Mutating a helical minibinder against AbiQ

The starting design was an 83-residue helical minibinder that laid its first two helices against protein AbiQ from Erysipelotrichales. The target sequence used here may represent a single domain of that protein.

Target sequence: MHDYEIKKLSEQFYKDYPHDQYQEILTKDGRSYDVVLFEIDYLADYYVCVPFRTEMKHNNGYKFKFSDRSKKHQSGLDFSKLVIVSKDDYIGESSTIDIDEYKEFEKQEDYIHNNLEKYIYGYVEHVNGHMPLHIKQFERKYKYSTLKYFHKELGIIIKR

Starting design: SLKEKEKILKQYEKYLKNIIKNGSPKQQELAVMNIAEFLLEEIDDEKVKKAAKKVKNAKEMLELVKKVRKMLKKLIKEEEERQ

The predicted pose of the binder on its target:
């Protein structure tokens, strides 16, 4: 178990990203979510933090499927609720998750990482005008994602 | 509409030509994955969907995009002639 890979975000994160201004960022009864820290090559100075959640009723993430309990609760890693933070900023305590889900994550890590990169890349290239999405596709994938809050970290410059 | 999808694929063709020449292997992979998803979700043709699942690289995706554009242009012309 690599406890530095699964963390909580710090109290300071939620002070700087309050829910009333960042409505898509997940909160849970005043507690932070457990997140996996991903490193993506072209975002070398940042962690991409992806929350574990239940009741993930969309397909913009990785749904756990090895155990019946995970499937019953619709548990998964929600790509649409990612946050991007500078390394050593906003990272709080180490955390643990369900052992069956941790084992599934380890087995599927490369698949999950590659699909996370695809999810981010599709957004960035759409917003930059390089690979535009059809409006229905953009809405299905990105309308309610947190990615709009991290344009600076993603290197997106919106003209006008 | 068919016209909007054809315009998007025109931009994908331009983008693919550029990243084949100038893009990293990782950029090419990510582009192929996203364009394949577009074809699977937005193009109502089973041969196109089957081909999109089998594309291995950016050069193959470029050729598929060109073929789908030709198909869409034909369908657009046929639709206009019925109007």
């Amino acid at each position: 178990m690599h406890d530095y890979e699964i963390k909580k975000l710090s109290e300071q994160f939620y002070k700087d990203y309050p829910h009333d201004q960042y409505q898509e960022i997940l909160t849970k009864d005043g507690r932070s979510y457990d997140v996996v820290l991903f490193e993506i090559d072209y975002l070398a100075d940042y962690y991409v933090c992806v929350p574990f959640r239940t009741e993930m009723k969309h397909n913009n993430g990785y749904k756990f499927k090895f155990s019946d309990r995970s499937k019953k609760h619709q548990s998964g890693l929600d790509f649409s609720k990612l946050v991007i933070v500078s390394k050593d900023d906003y990272i709080g305590e180490s955390s643990t998750i369900d052992i069956d889900e941790y084992k599934e994550f380890e087995k599927q890590e490369d698949y999950i990482h590659n699909n996370l990169e695809k999810y981010i890349y599709g957004y960035v290239e759409h917003v930059n005008g390089h690979m535009p999405l059809h409006i229905k596709q953009f809405e299905r994938k990105y309308k309610y994602s947190t990615l709009k809050y991290f344009h600076k970290e993603l290197g997106i410059i919106i003209k006008r | 509409s068919l016209k909007e999808k054809e315009k998007i694929l025109k931009q994908y063709e331009k983008y693919l030509k550029n990243i084949i020449k100038n893009g990293s292997p990782k950029q090419q992979e990510l582009a192929v994955m996203n364009i394949a998803e577009f074809l699977l979700e937005e193009i109502d043709d089973e041969k196109v969907k089957k081909a999109a699942k089998k594309v291995k690289n950016a050069k193959e995706m470029l050729e598929l995009v060109k073929k789908v554009r030709k198909m869409l242009k034909k369908l657009i012309k046929e639709e206009e002639e019925r109007q």

All structures and effects on binding described here came from computational prediction, with none measured in a laboratory.

Binder helix 1 ran along a target loop. Its Glu4 and Ile8 met target His134, Gln11 and Tyr12 rested on target Pro132, and Tyr15 lay against target His130 and Met131. On helix 2, Leu30, Met33 and Asn34 gathered around target Lys118, while Ile35 touched target Met131. Salt bridges flanked this centre, joining binder Lys26 to target Glu117, and binder Glu37, Glu41 and Glu42 to the target's basic patch of Lys118, Arg140 and Lys141.

The first design carried L30R+N34V and ranked far worse than the start. Binder Leu30 had packed against target Glu117, Lys118 and Tyr121, and binder Asn34 had hydrogen-bonded to the Lys118 backbone. Arginine adds charge beside that lysine, and valine's side chain cannot hydrogen-bond. Either might have hurt, but no reliable pose emerged to show new contacts.

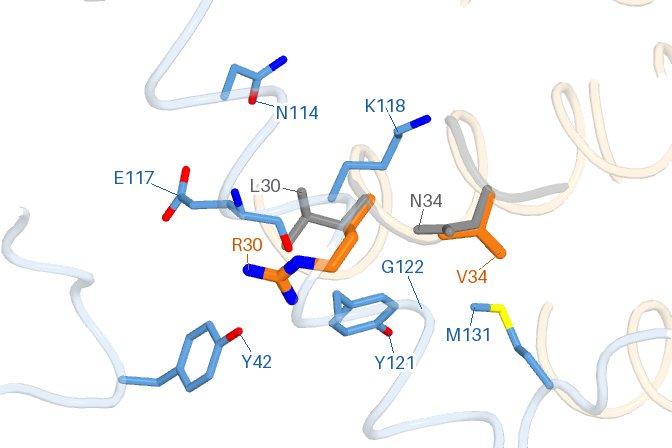
L30R+N34V overlaid on the earlier pose near target Lys118, Tyr121 and Met131, with old side chains in gray, new ones in orange and target residues in blue. Each close-up shows one of several predicted models, with close polar atoms joined by dashes; the text follows the consensus of the predictions, so the two can differ.

E29D+L30Q+N34R+E41D scored far below the start, and the binder could not be placed with confidence. Besides replacing Leu30 and Asn34 again, it shortened binder Glu41, the partner of target Arg140 and Lys141, and Glu29, which only grazed target Asn114. No single mutation could be blamed.

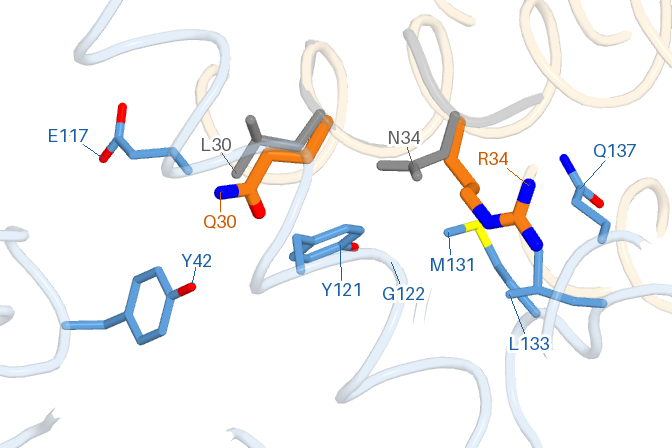
N34R and L30Q overlaid on the earlier pose, with target Glu117, Tyr121, Met131 and Leu133.

For Y12R+E37Q+E41R+E42N, the predicted effect was strongly negative. Binder Tyr12 had packed against target Met131 and Pro132 and bonded to the Pro132 backbone, while the glutamates had paired with the basic patch. The new pose was uncertain, but losing both an aromatic ring and complementary charges was a plausible cause.

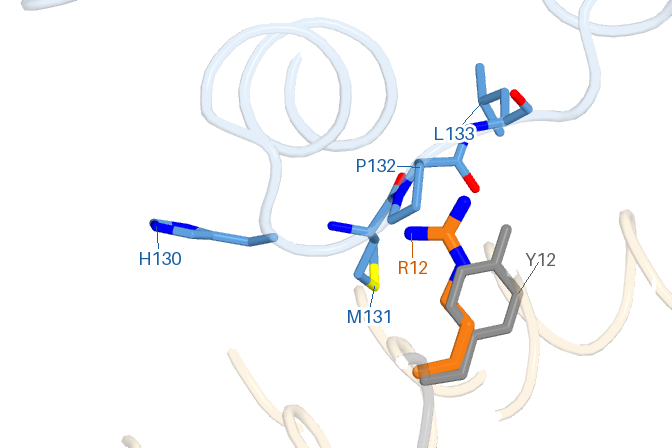
Y12R overlaid on the earlier pose beside target His130, Met131, Pro132 and Leu133.

E4L+L30K+A31L+F38S was predicted to impair binding severely and gave no dependable pose. It removed the binder side chain that bonded to target His134 and placed a lysine near target Lys118. Binder Ala31 and Phe38 had only brushed the target, though changing their sizes could also have disturbed the binder's own packing.

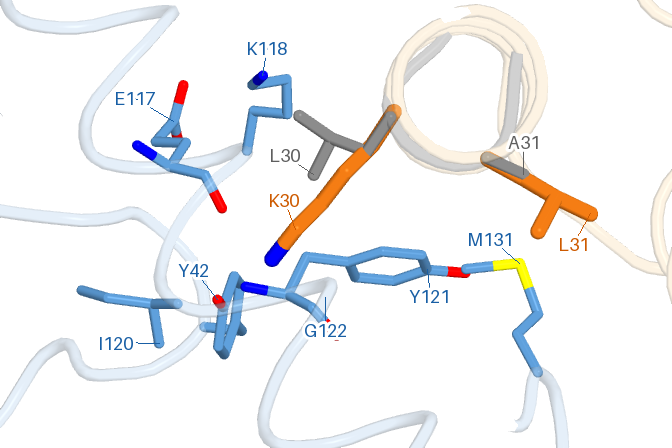
L30K and A31L overlaid on the earlier pose, with target Glu117, Lys118, Tyr121 and Met131.

K26R+E42W ranked far better than the start and became the best design so far. Binder Arg26 kept the lysine's hydrogen bond to target Asn114 and salt bridge to Glu117. Binder position 42 traded a salt bridge with target Arg140 for packing against His134, Lys136 and Gln137. Elsewhere, binder Glu37 gained packing on target Lys118, while binder Glu4 lost its bond to His134 and binder Glu41 its links to Gln137 and Lys141. The tryptophan's broad surface may have outweighed those losses, although neither mutation was tested alone.

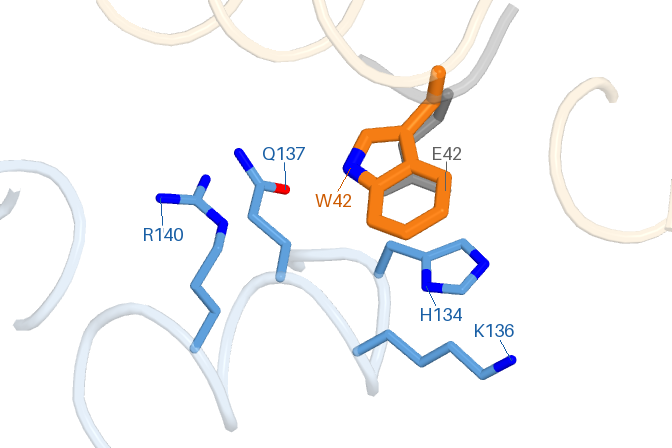
E42W with target His134, Lys136, Gln137 and Arg140.

Added to that design, Y15R was predicted to be beneficial and was carried forward. Binder Tyr15 had hydrogen-bonded to target Tyr121 and Glu125. Arginine formed a salt bridge with Glu125 instead and still lay against target His130 and Met131, suggesting that its long side chain could supply both packing and charge pairing. Binder Asn34 lost its contact with Met131.

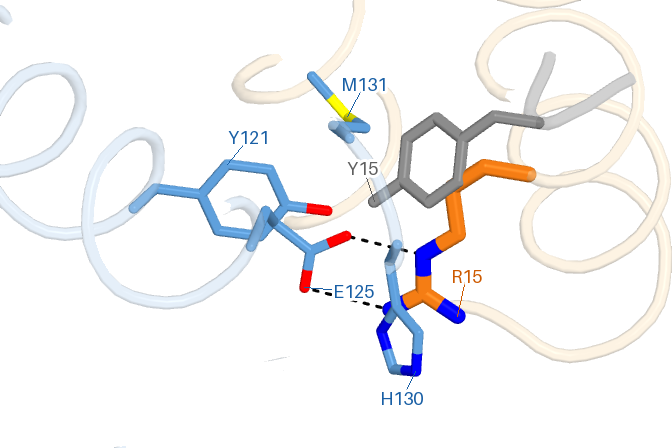
Y15R with target Tyr121, Glu125, His130 and Met131.

N57T was predicted to be roughly neutral and was not kept. This position lay in a binder loop, where neither asparagine nor threonine made lasting contact with the target.

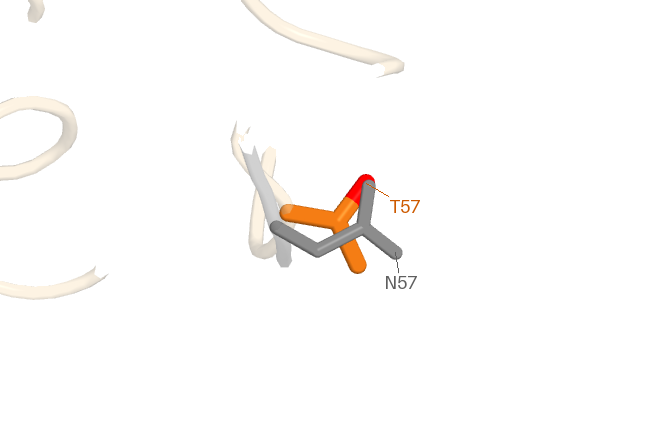
N57T, with no target residue near enough to be drawn.

Y12E+N34D scored far below the best design so far, leaving the pose unresolved. Binder Tyr12 and Asn34 had bonded to the target backbone at Pro132 and Lys118, respectively. A charged carboxylate cannot donate a hydrogen bond, which may have mattered at both sites, and glutamate also lacks the ring that had covered the target loop.

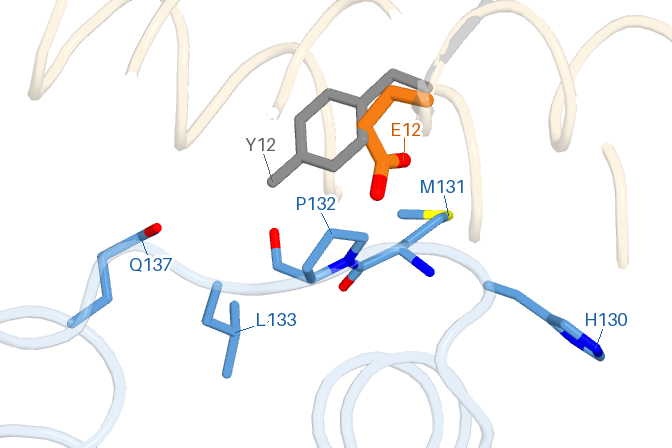
Y12E overlaid on the earlier pose near target Met131, Pro132 and Gln137.

I19L+W42M+K67E+K70E ranked better, and all four mutations joined the best design so far. Binder Met42 kept the packing on target His134 and Gln137 but not Lys136, and binder Leu19 came into light contact with target Tyr121. Positions 67 and 70, on binder helix 4, made no persistent target contact before or after. Meanwhile, the backbone of binder Gln27 bonded to target Tyr121, binder Ala31 met target Met131, and binder Asn34 packed against target Lys118. A closer central fit may explain the gain, but it could not be assigned to one mutation.

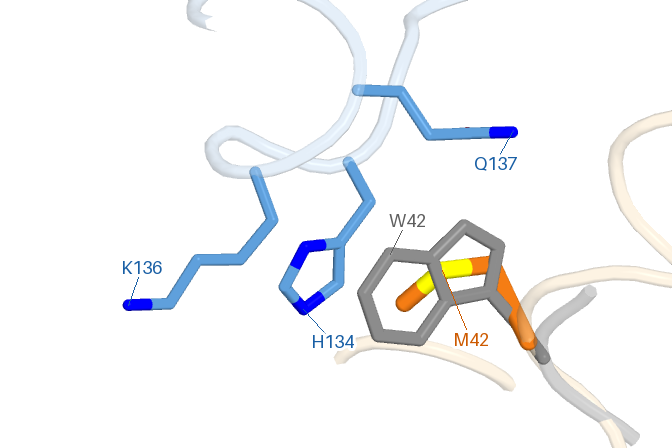
W42M with target His134, Lys136 and Gln137.

The predicted effect of L30Y was large and negative. Like leucine, the tyrosine packed against target Glu117, Lys118 and Tyr121, and it added a hydrogen bond to Glu117. Binder Gln11 and Phe38 also gained contacts with the target loop. However, binder Asn34 lost its bond to the Lys118 backbone, and binder Met33 and Glu37 lost packing on target Asn114 and Lys118, respectively. The ring probably shifted helix 2 out of a fit that leucine allowed.

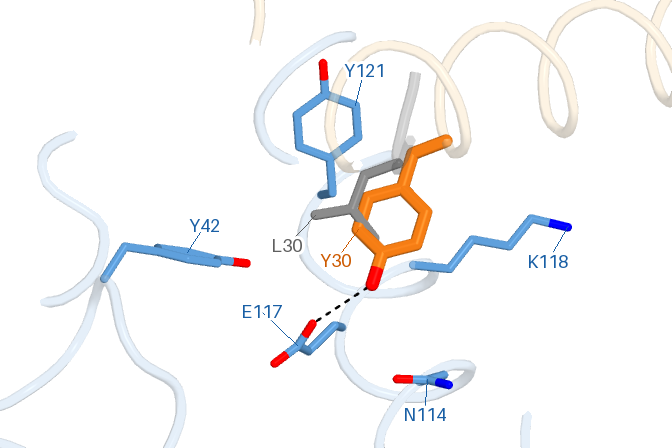
L30Y with target Asn114, Glu117, Lys118 and Tyr121.

K5G+R26L+L30P+F38L was predicted to be highly deleterious, and no trustworthy pose resulted. Binder Lys5 and Phe38 had been marginal contacts, but leucine could not reproduce the polar links from binder Arg26 to target Asn114 and Glu117. Glycine and especially proline also tend to destabilize helices, so the fold itself may have suffered.

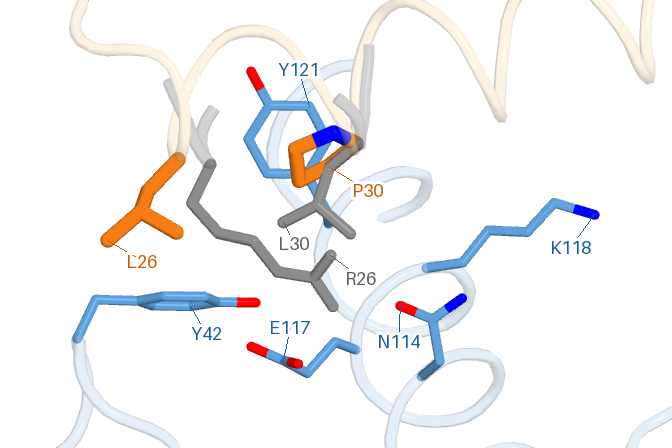
L30P and R26L overlaid on the earlier pose, with target Asn114, Glu117, Lys118 and Tyr121.

On its own, N34D ranked far worse than the best design so far. Aspartate made a salt bridge with target Lys118 but gave up asparagine's packing and backbone hydrogen bond there. Although binder Gln11 gained a bond to the target His130 backbone, binder Gln27, Ala31 and Met33 lost contacts with target Tyr121, Met131 and Asn114, respectively. Because aspartate and asparagine are nearly the same size, the result pointed to the value of a neutral hydrogen-bond donor.

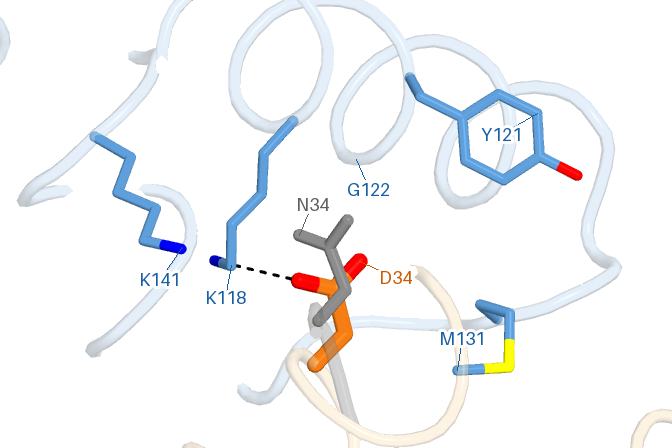
N34D with target Lys118, Tyr121, Met131 and Lys141.

The reversion R15Y scored about level with the best design so far, so arginine stayed. Tyrosine replaced the salt bridge to target Glu125 and a hydrogen bond to His130 with hydrogen bonds to Tyr121 and Glu125, and it kept the loop packing. Binder Gln27 and Ala31 lost their contacts with target Tyr121 and Met131. Arginine's earlier advantage thus seemed to depend on the surrounding sequence, for reasons the contacts did not reveal.

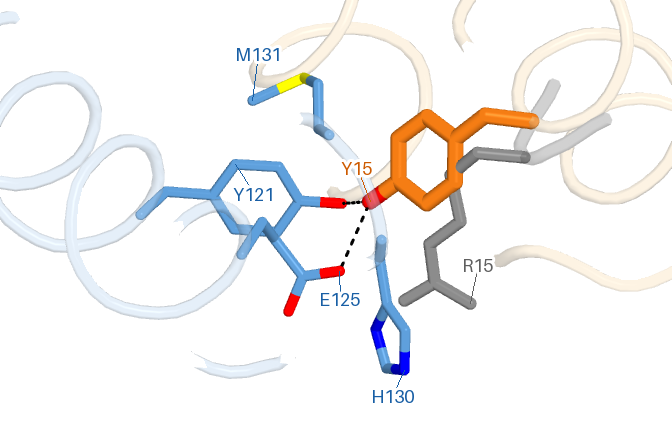
R15Y with target Tyr121, Glu125, His130 and Met131.

N34Y was predicted to impair binding greatly. The ring reached target Gly122, Met131 and Leu133, and the residue bonded to the backbone of Met131 instead of Lys118. Binder Glu4 regained its bond to target His134, but binder Gln27 lost its bond to Tyr121 and binder Glu37 its packing on Lys118. As with aspartate, new contacts apparently could not replace asparagine's hold on the target helix.

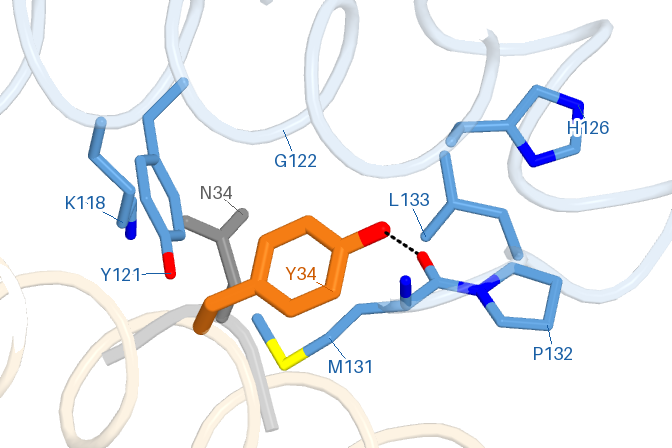
N34Y with target Lys118, Gly122, Met131 and Leu133.

With R26Q+L30A, the design scored far below the best so far. Binder Gln26 no longer engaged target Asn114 or Glu117, and binder Ala30 reached only target Tyr121. Binder Asn34 switched from the Lys118 backbone to target Lys141, and binder Gln27 and Met33 lost contacts while Glu29 and Phe38 gained them. The smaller side chains may have let helix 2 settle differently, though their effects were not separated.

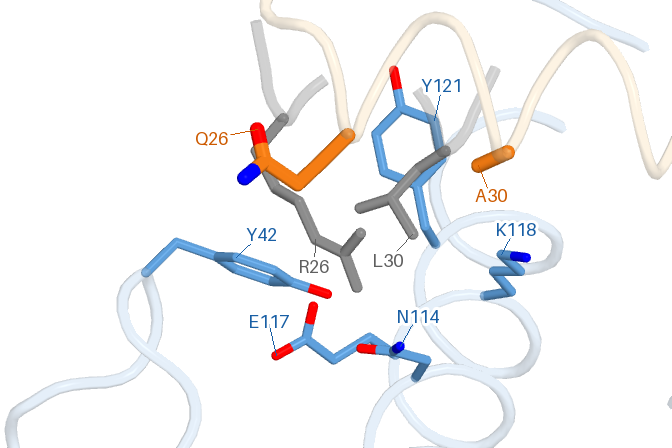
L30A and R26Q with target Asn114, Glu117, Lys118 and Tyr121.

The best design overall was therefore the start plus Y15R+I19L+K26R+E42M+K67E+K70E. It ranked far better than the starting design, and its interface was predicted with confidence.

Final design: SLKEKEKILKQYEKRLKNLIKNGSPRQQELAVMNIAEFLLEMIDDEKVKKAAKKVKNAKEMLELVKEVREMLKKLIKEEEERQ

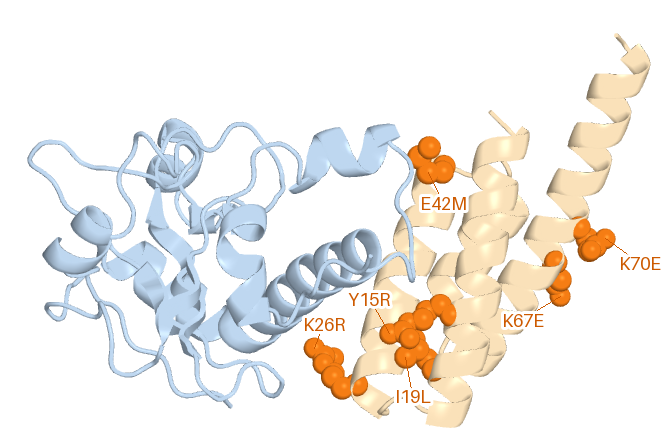
The whole final complex, with the target in pale blue, the binder in pale orange and side chains that differ from the start as orange spheres.

Against this target, the predictions favored a closely fitted centre on binder helix 2: leucine at position 30 against target Glu117, Lys118 and Tyr121, and asparagine at 34 bonded to the Lys118 backbone. Single mutations gave the firmest evidence here, arguing against tyrosine at either position and aspartate at 34, even though each made new contacts.

Around that centre, the favored binders had a basic residue at 26 facing target Glu117, glutamates at 37 and 41 facing the basic patch, and a large hydrophobic residue at 42 against target His134 and Gln137. Binder Tyr12 covered target Met131 and Pro132. These preferences were less certain because they came from combined mutations. Binder position 15 accepted arginine or tyrosine, each able to pack on the loop while reaching target Glu125. The predictions disfavored designs that put a charge at binder position 12 or 30, stripped the acidic face of helix 2, or introduced helix-breaking residues.